# Designing a nanobody against a cupin barrel protein

The target was Cupin 2, conserved barrel domain protein.

Target sequence: MEREEFTQILAREGFKEVVTVTREPDGFLDAHTHPFEAKALILRGELQIKTGSAEQTYQAGQVFHLFADEPHSETYGPEGVAYLVGRK

Starting nanobody (VHH), numbered sequentially along the chain: QVQLQESGGGLVQAGGSLRLSCAGSGRDSRLKRAAWFRQAPGKEREFVSSINVELGFAVYRDSVKGRFTIARDNAANAVYLQMNSLKPEDTAVYYCAALTVASTDTYWGQGTQVTVSS

Predicted starting complex, target first:
């Protein structure tokens, strides 16, 4: 998915906070929650998200989604990750 | 064109059970991820459980682990929340939220009331 198309989706769905996030190579963020729904486009690198027993890896051009307060953990690839995220 | 229809709410005594359903209908309505939220009067809406419909793996808020079970039914294009050992604190309007295979949009149901009396 291209950045412009993704930005239009975020606007249409009412994601008013939009930021770019960058994470360090081989980093890990243990299981946590946040009070906002997140939808994000991977710009470069790799992100693995684990929700319960389910794991999914996302690379540039792919979109991930998390419900508000959904427990998850994050693992970043060997070159880290950058993503554009909408939060609401 | 996707619609989520919730059902199964009602009044039950503490210790009882209810099963909520959330069915997706419409063109391209195949569910990919789904969640249940709840909102008690005067409180913020809170996450209850989610499921990866394709893989069947589930996540729960701590306060419902061991009492609630989320499950999928691919033939019915639905997810269910089996609620056992219900407590008065579980009283809320329960909402279904879902993403479909065909879209990145999040769809929400209208909610179903669950009331647990002591």
């Amino acid at each position: 998915m291209e950045r412009e198309e993704f930005t239009q989706i975020l606007a249409r769905e009412g994601f008013k906070e939009v930021v770019t996030v960058t994470r360090e190579p081989d980093g890990f963020l243990d299981a946590h929650t946040h009070p906002f729904e997140a939808k994000a486009l991977i710009l470069r690198g790799e992100l693995q998200i684990k929700t319960g027993s389910a794991e999914q890896t996302y690379q540039a051009g792919q979109v991930f989604h998390l419900f508000a307060d959904e427990p998850h953990s994050e693992t970043y690839g060997p070159e880290g990750v950058a993503y554009l995220v909408g939060r609401k | 064109q996707v619609q989520l229809q919730e059902s199964g709410g009602g009044l039950v005594q503490a210790g009882g059970s209810l099963r909520l359903s959330c069915a997706g209908s419409g063109r391209d309505s195949r569910l990919k991820r789904a969640a249940w939220f709840r909102q008690a009067p005067g409180k913020e809406r809170e996450f209850v459980s989610s499921i990866n419909v394709e893989l069947g793996f589930a996540v729960y808020r701590d306060s419902v682990k061991g009492r609630f079970t989320i499950a999928r039914d691919n033939a019915a294009n639905a997810v269910y929340l089996q609620m056992n050992s219900l407590k008065p604190e579980d009283t809320a309007v329960y909402y279904c939220a879902a993403l479909t295979v065909a879209s990145t949009d999040t769809y929400w149901g209208q909610g179903t009331q669950v009331t647990v009396s002591s």

All structures and binding outcomes described here were predicted by computer, and none was measured.

## Trial 1: Ala97Gly

Ala97, in the binder's CDR3, rested against Phe67 in a target loop. Removing its methyl group was expected to help, and this design became the reference, the running best on which further changes were made.

Gly97 only grazed Phe67, but binder Ser50, Leu55 and Thr104 gained contacts with target Glu70, Ala54 and Met1, respectively. The extra room or flexibility may have let the binder settle closer.

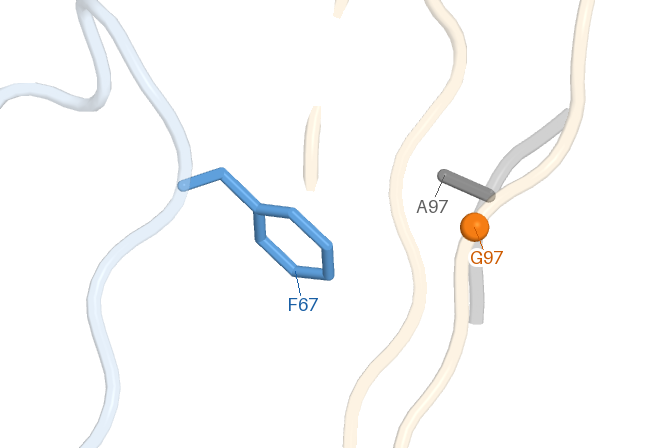
Ala97Gly beside target Phe67, with the old side chain in gray, the new one in orange and the target in blue. Dashes in these pictures mark polar contacts in a single prediction; the text counts only contacts that most of the models share.

## Trial 2: Gly97Ile

The binder's new Gly97, in light contact with target Phe67, was replaced with isoleucine. This was expected to hurt badly, so glycine stayed.

No reliable bound arrangement emerged. A rigid, branched side chain probably could not fit between Phe67 and the surrounding binder residues.

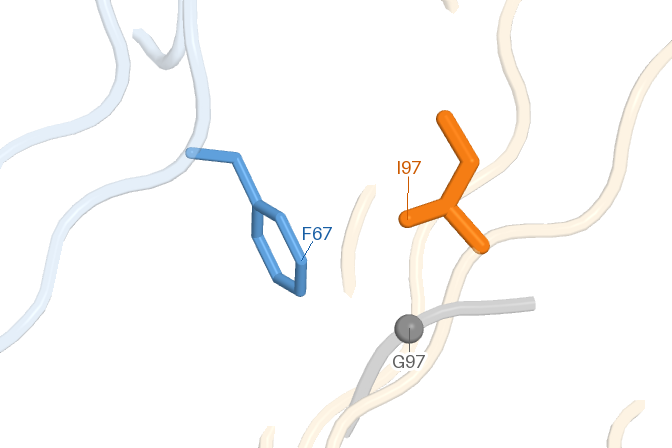
Gly97Ile with target Phe67.

## Trial 3: Asp105Arg

Asp105 in CDR3 formed a salt bridge with target Arg12 but also lay near the negative charge of Glu13, on a target helix. Reversing its charge with arginine was expected to help, and the change entered the reference.

Arg105 lay against Glu13, with no salt bridge of its own. Relief of the repulsion between acids plausibly outweighed losing the Arg12 pairing.

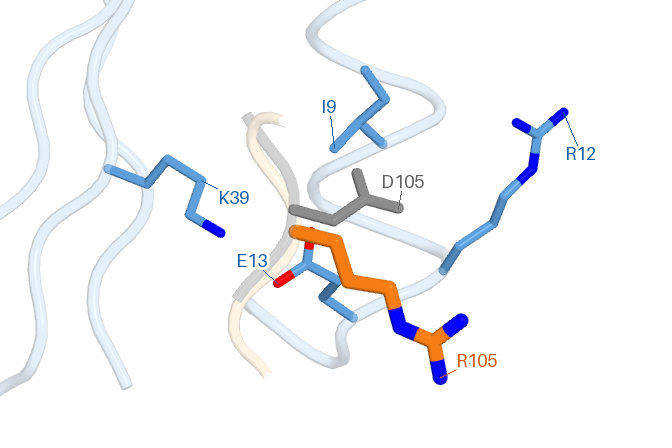
Asp105Arg among target Ile9, Arg12, Glu13 and Lys39.

## Trial 4: Leu99Tyr

Leu99 in CDR3 contacted target His65 and Phe67. Tyrosine in its place was expected to hurt severely, and the reference kept leucine.

Tyr99 touched His65 but lost Phe67. Binder Ser50 also lost its packing against target Glu70, and binder Thr106 its hydrogen bonds to target Glu13 and Lys39. In these surroundings, the larger ring seemed to displace other parts of the interface.

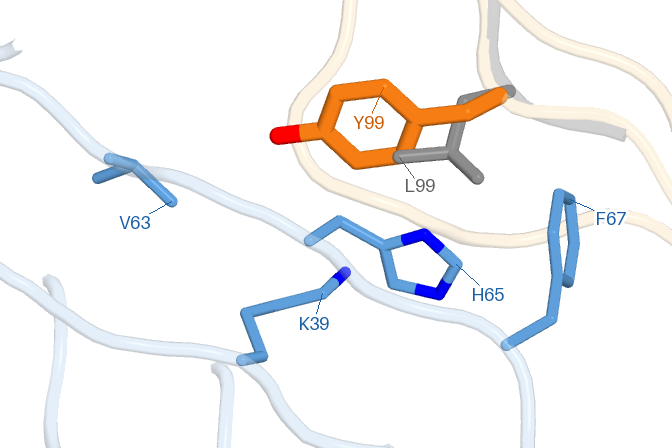
Leu99Tyr with target Lys39, Val63, His65 and Phe67.

## Trial 5: Ala34Phe

Ala34 in CDR1, which just brushed target Phe67, became phenylalanine. The change was expected to hurt greatly and was dropped.

The binder could no longer be placed with confidence. This side chain usually points into a nanobody's core, so a large ring may have distorted the structure beneath the binding surface.

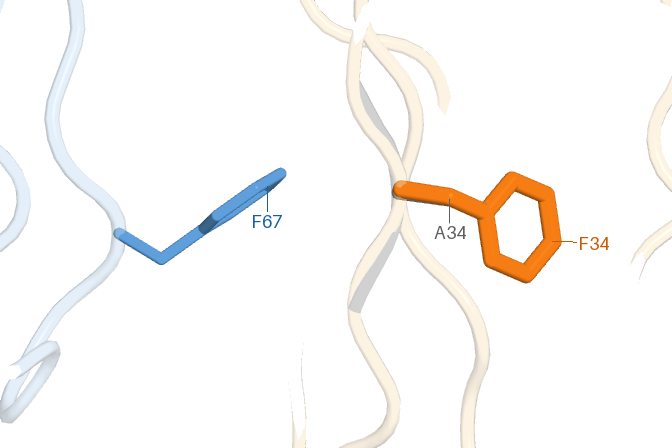
Ala34Phe near target Phe67.

## Trial 6: Ala102Ser

Ala102 in CDR3 had no lasting contact with the target. Serine there was expected to make little difference, and the reference stood.

Ser102 found no steady partner either. A small hydroxyl group away from the target presumably had little to alter.

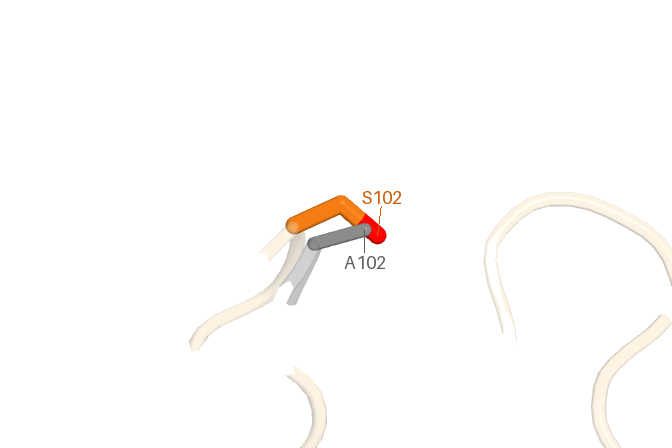
Ala102Ser, with no target residue near enough to draw.

## Trial 7: Thr104Lys

Thr104 in CDR3 touched target Val63 and hydrogen-bonded through its own backbone to target Lys39. A switch to lysine was expected to hurt heavily, so threonine remained.

The prediction gave no dependable complex to inspect. One possibility was that a positive charge suited neither the hydrophobic surface around Val63 nor the similarly charged Lys39.

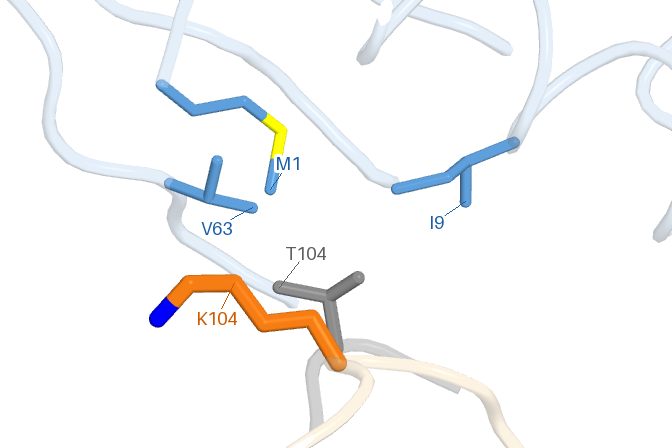
Thr104Lys with target Met1, Ile9 and Val63.

## Trial 8: Ala98Val

Valine replaced CDR3 Ala98, which made only a glancing contact with target Phe67. It was expected to hurt and was not retained.

Val98 had no steady target contact, and the backbone of binder Thr106 lost its hydrogen bond to target Glu13. Added bulk at the base of CDR3 may have shifted the far side of the loop.

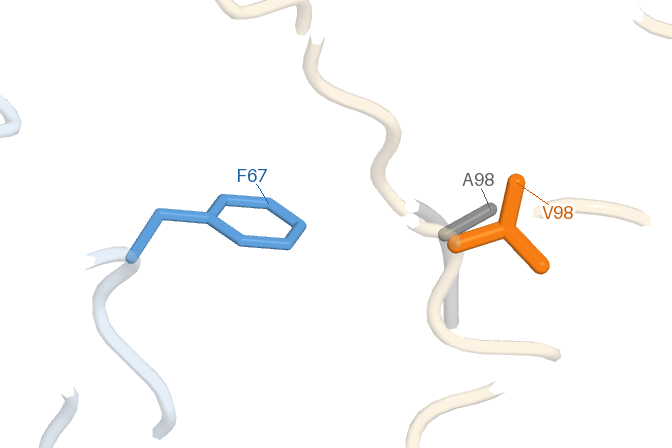
Ala98Val near target Phe67.

## Trial 9: Ala34Phe/Leu99Tyr

Two earlier changes were combined, at binder Ala34, which skimmed target Phe67, and binder Leu99, which lay against target His65 and Phe67. Together they were expected to hurt badly, and neither was kept.

No trustworthy binding geometry resulted. Each change had been strongly unfavorable alone, and apparently neither compensated for the other.

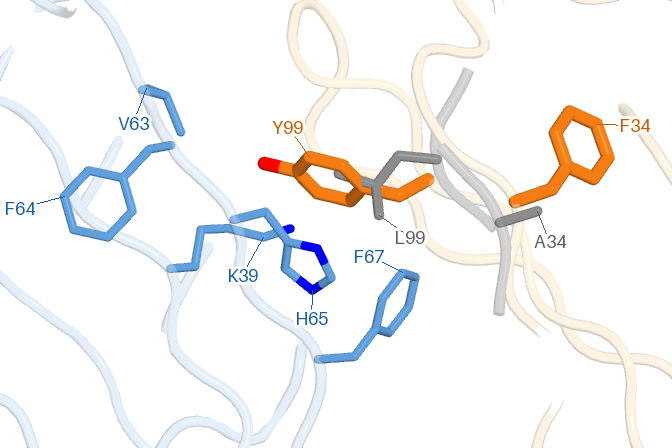
Ala34Phe/Leu99Tyr with target Lys39, Val63, Phe64, His65 and Phe67.

## Trial 10: Arg33Asn

Arg33 in CDR1 hydrogen-bonded to the backbone and side chain of target His65, lay against target Phe67 and formed a salt bridge with target Glu70. Shortening it to asparagine was expected to hurt, so the reference retained arginine.

Asn33 kept only a faint contact with Phe67. The neutral amide probably lacked both the reach for His65 and the charge to pair with Glu70.

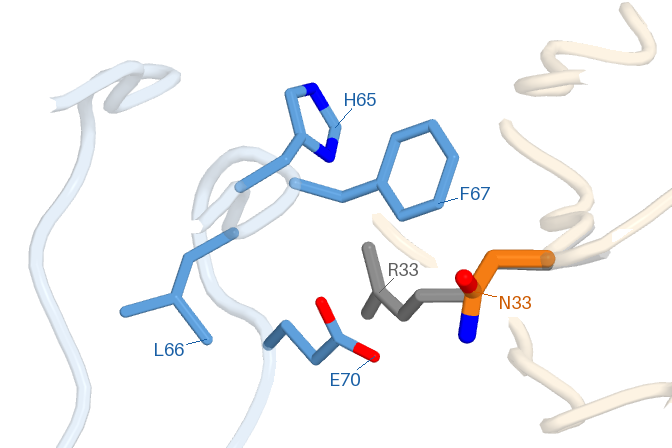
Arg33Asn with target His65, Leu66, Phe67 and Glu70.

## Trial 11: Phe57Lys

Phe57 in CDR2 sat against Ser53 and Ala54 of the target. Lysine was expected neither to help nor to hurt appreciably, leaving the reference unchanged.

Lys57 touched the same residues, while binder Val59 traded target Thr51 for Gly52. These small target residues apparently had no need of an aromatic partner, since lysine's long chain served about as well.

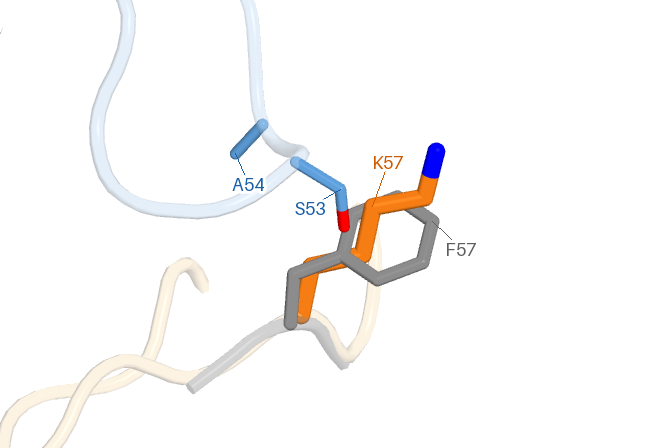
Phe57Lys beside target Ser53 and Ala54.

## Trial 12: Leu99Phe

Binder Leu99, still against target His65 and Phe67, was changed to phenylalanine. This was expected to hurt severely and was set aside.

Phe99 kept both contacts, yet binder Arg33 lost a hydrogen bond to His65. Also gone were binder Ser50's packing against target Glu70 and binder Thr106's backbone bond to target Glu13. The resemblance to trial 4 suggested that ring bulk, more than tyrosine's hydroxyl, strained this version of the interface.

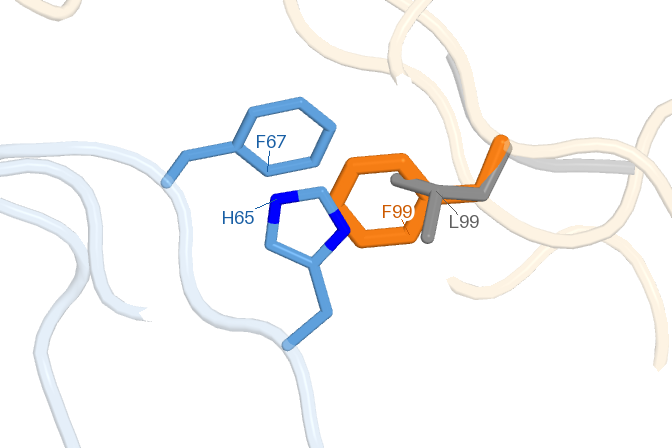
Leu99Phe with target His65 and Phe67.

## Trial 13: Leu99Tyr/Thr104Tyr

Two CDR3 residues became tyrosine. Leu99 had touched target His65 and Phe67, while Thr104 had touched target Val63 and bonded through its backbone to target Lys39. The pair was expected to help, and both changes joined the reference.

Tyr99 lay against Lys39 and His65. Tyr104 preserved the backbone bond and spread across target Met1, Ile9 and Val63, and binder Thr106 gained packing against target Glu37. Covering that hydrophobic patch may have offset the cost of Tyr99 or repositioned the loop to accommodate it. Thr104Tyr was never tried alone, so the credit belonged to the pair.

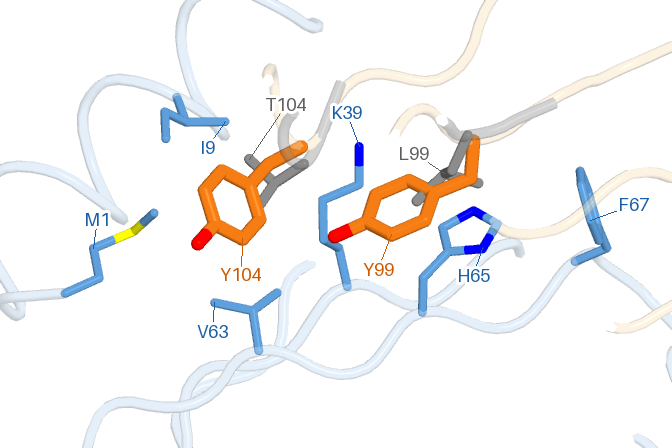
Leu99Tyr/Thr104Tyr with target Met1, Ile9, Lys39, Val63, His65 and Phe67.

## Trial 14: Ala35Lys

Ala35 in CDR1 sat directly against target Phe67. Introducing lysine was expected to hurt greatly, and alanine was retained.

The binder had no convincing placement on the target. A long, charged side chain would probably have crowded Phe67 and been costly to bury beside its ring.

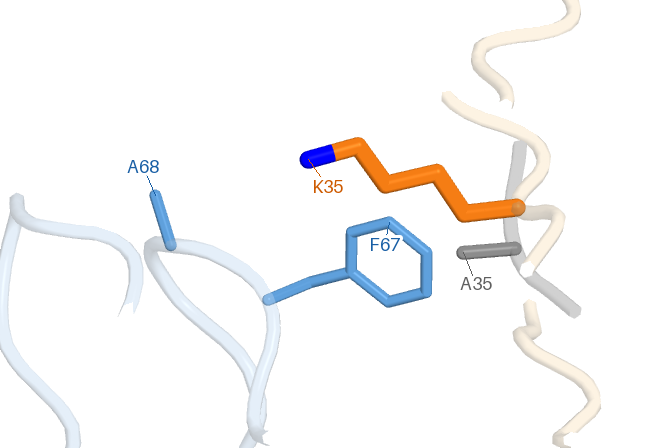
Ala35Lys with target Phe67 and Ala68.

## Trial 15: Thr106Val

Thr106 in CDR3 hydrogen-bonded to target Glu37 and His65, packed against Glu37 and bonded through its backbone to target Glu13. Valine, of nearly the same shape, was expected to hurt badly and was rejected.

The bound structure became too uncertain to read. Because valine swaps a hydroxyl for a methyl, the likely cause was the loss of side-chain hydrogen bonding at a polar site.

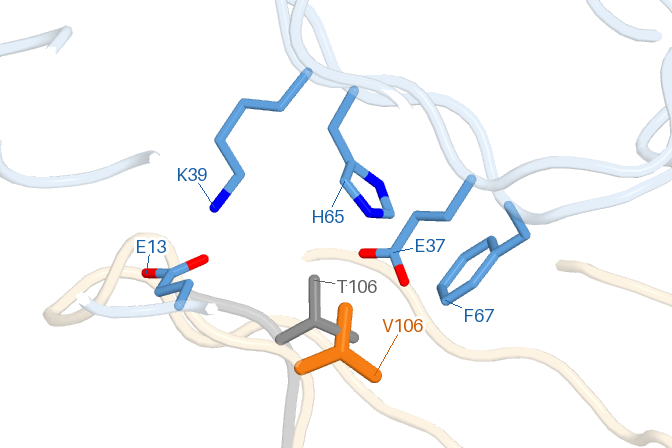
Thr106Val among target Glu13, Glu37, Lys39, His65 and Phe67.

## Trial 16: Phe57Ala

Binder Phe57, against target Ser53 and Ala54, was trimmed to alanine. Losing the ring was expected to help, and Ala57 became part of the reference.

Alanine touched the same residues, so the contacts did not explain the gain. Given the neutral result with lysine, a short side chain may simply have fitted more easily than either large one.

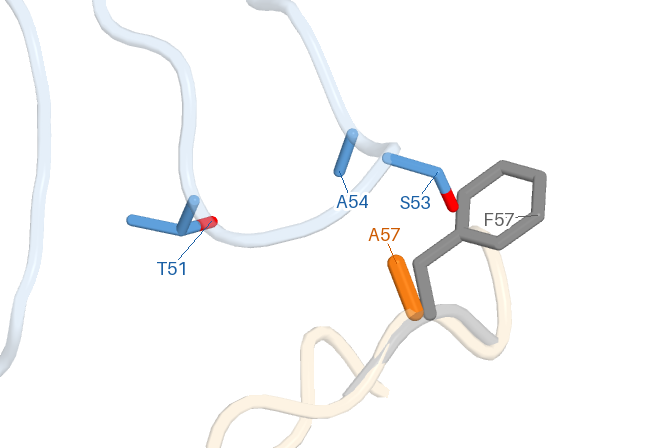
Phe57Ala beside target Ser53 and Ala54.

## Trial 17: Lys32Val

Lys32 in CDR1 made no persistent contact with the target. With valine there, predicted binding stayed about level, and the reference kept lysine.

Val32 was equally uninvolved. Although next to binder Arg33 in sequence, this position seemed to contribute little to the interface.

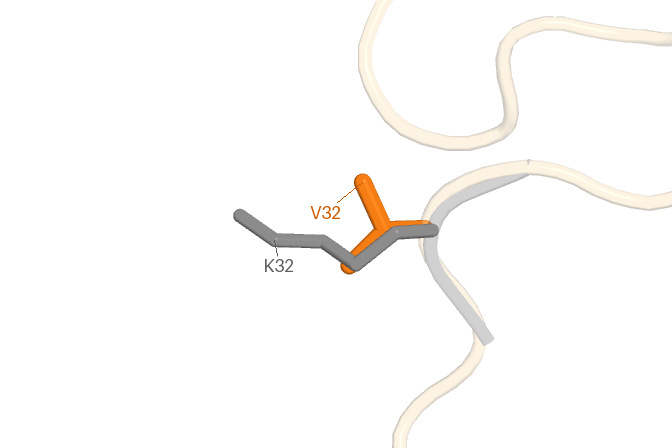
Lys32Val, with no target residue close enough to show.

## Trial 18: Arg33Gly/Gly97Arg

This pair moved an arginine from CDR1 to CDR3. Arg33 had engaged target His65, Phe67 and Glu70, whereas Gly97 had only grazed Phe67. The exchange was expected to hurt and was not adopted.

Gly33 scarcely reached Phe67. Arg97 lay against that ring and formed a salt bridge with target Glu37, but sat near the positive charge of target Lys88. Binder Ser50 and Tyr99 gained contact with Phe67, while Tyr99 lost target Lys39 and binder Thr106 lost Glu37. The new arginine found room here, but it may have competed with Thr106 without replacing what Arg33 had supplied.

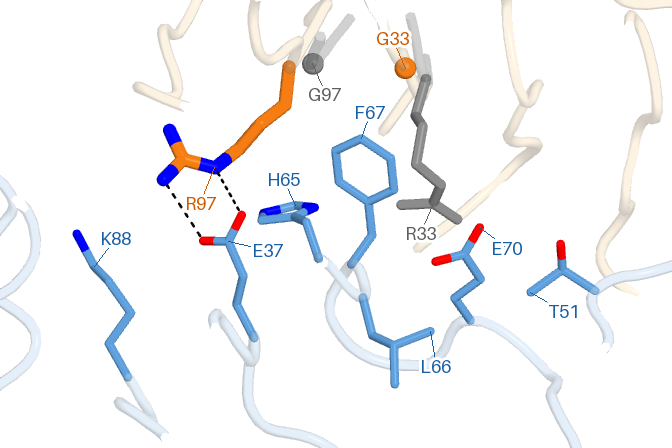
Arg33Gly/Gly97Arg with target residues including Glu37, His65, Phe67, Glu70 and Lys88.

## Trial 19: Arg33His

Histidine replaced binder Arg33, which bonded to target His65, touched target Phe67 and paired with the charge of target Glu70. The change was expected to hurt, and the reference held.

His33 kept the hydrogen bonds to His65 and packed against His65 and Phe67, but the salt bridge to Glu70 became a plain hydrogen bond. Since histidine is mostly neutral, this pointed to a role for arginine's charge, consistent with the other replacements here.

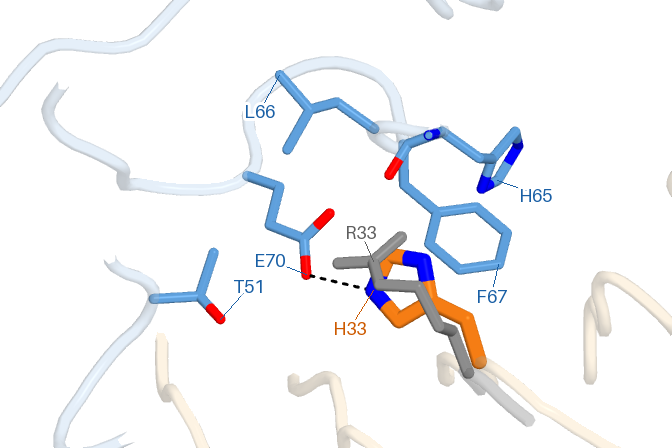
Arg33His with target Thr51, His65, Leu66, Phe67 and Glu70.

## The final design and what the target wants

The best design was the reference from trial 16, carrying Phe57Ala/Ala97Gly/Leu99Tyr/Thr104Tyr/Asp105Arg. Its interface was modelled with confidence, and it was predicted to bind far better than the start.

Final sequence: QVQLQESGGGLVQAGGSLRLSCAGSGRDSRLKRAAWFRQAPGKEREFVSSINVELGAAVYRDSVKGRFTIARDNAANAVYLQMNSLKPEDTAVYYCGAYTVASYRTYWGQGTQVTVSS

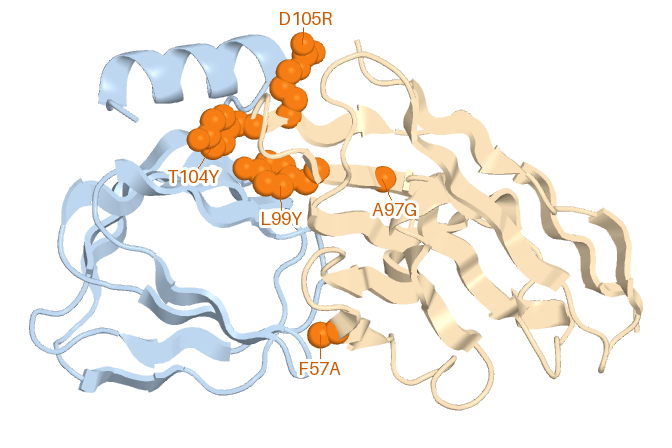
The whole final complex, with the target in pale blue, the binder in pale orange and the side chains that differ from the start as orange spheres.

The predictions favored a close but uncrowded seat for target Phe67, built from the binder's small Ala35 and Gly97 and its framework aromatics Phe37 and Trp108. Beside it, they favored a long, positive Arg33 for target His65 and Glu70, and the hydroxyl-bearing Thr106 for target Glu37 and His65. Binder Phe47, Ser50 and Val59 covered the target loop from Asp69 to Pro71, although they were never varied.

Elsewhere on the binder, the predictions preferred arginine to aspartate at 105, facing target Glu13, and a small residue at 57, facing target Ser53 and Ala54. Tyrosines at 99 and 104 were favored together, with the latter covering target Met1, Ile9 and Val63.

The binder changes predicted to be worth avoiding were added bulk at 34, 35, 97 or 98, lysine at 104, an aromatic at 99 without Tyr104, and loss of either the arginine at 33 or the hydroxyl at 106.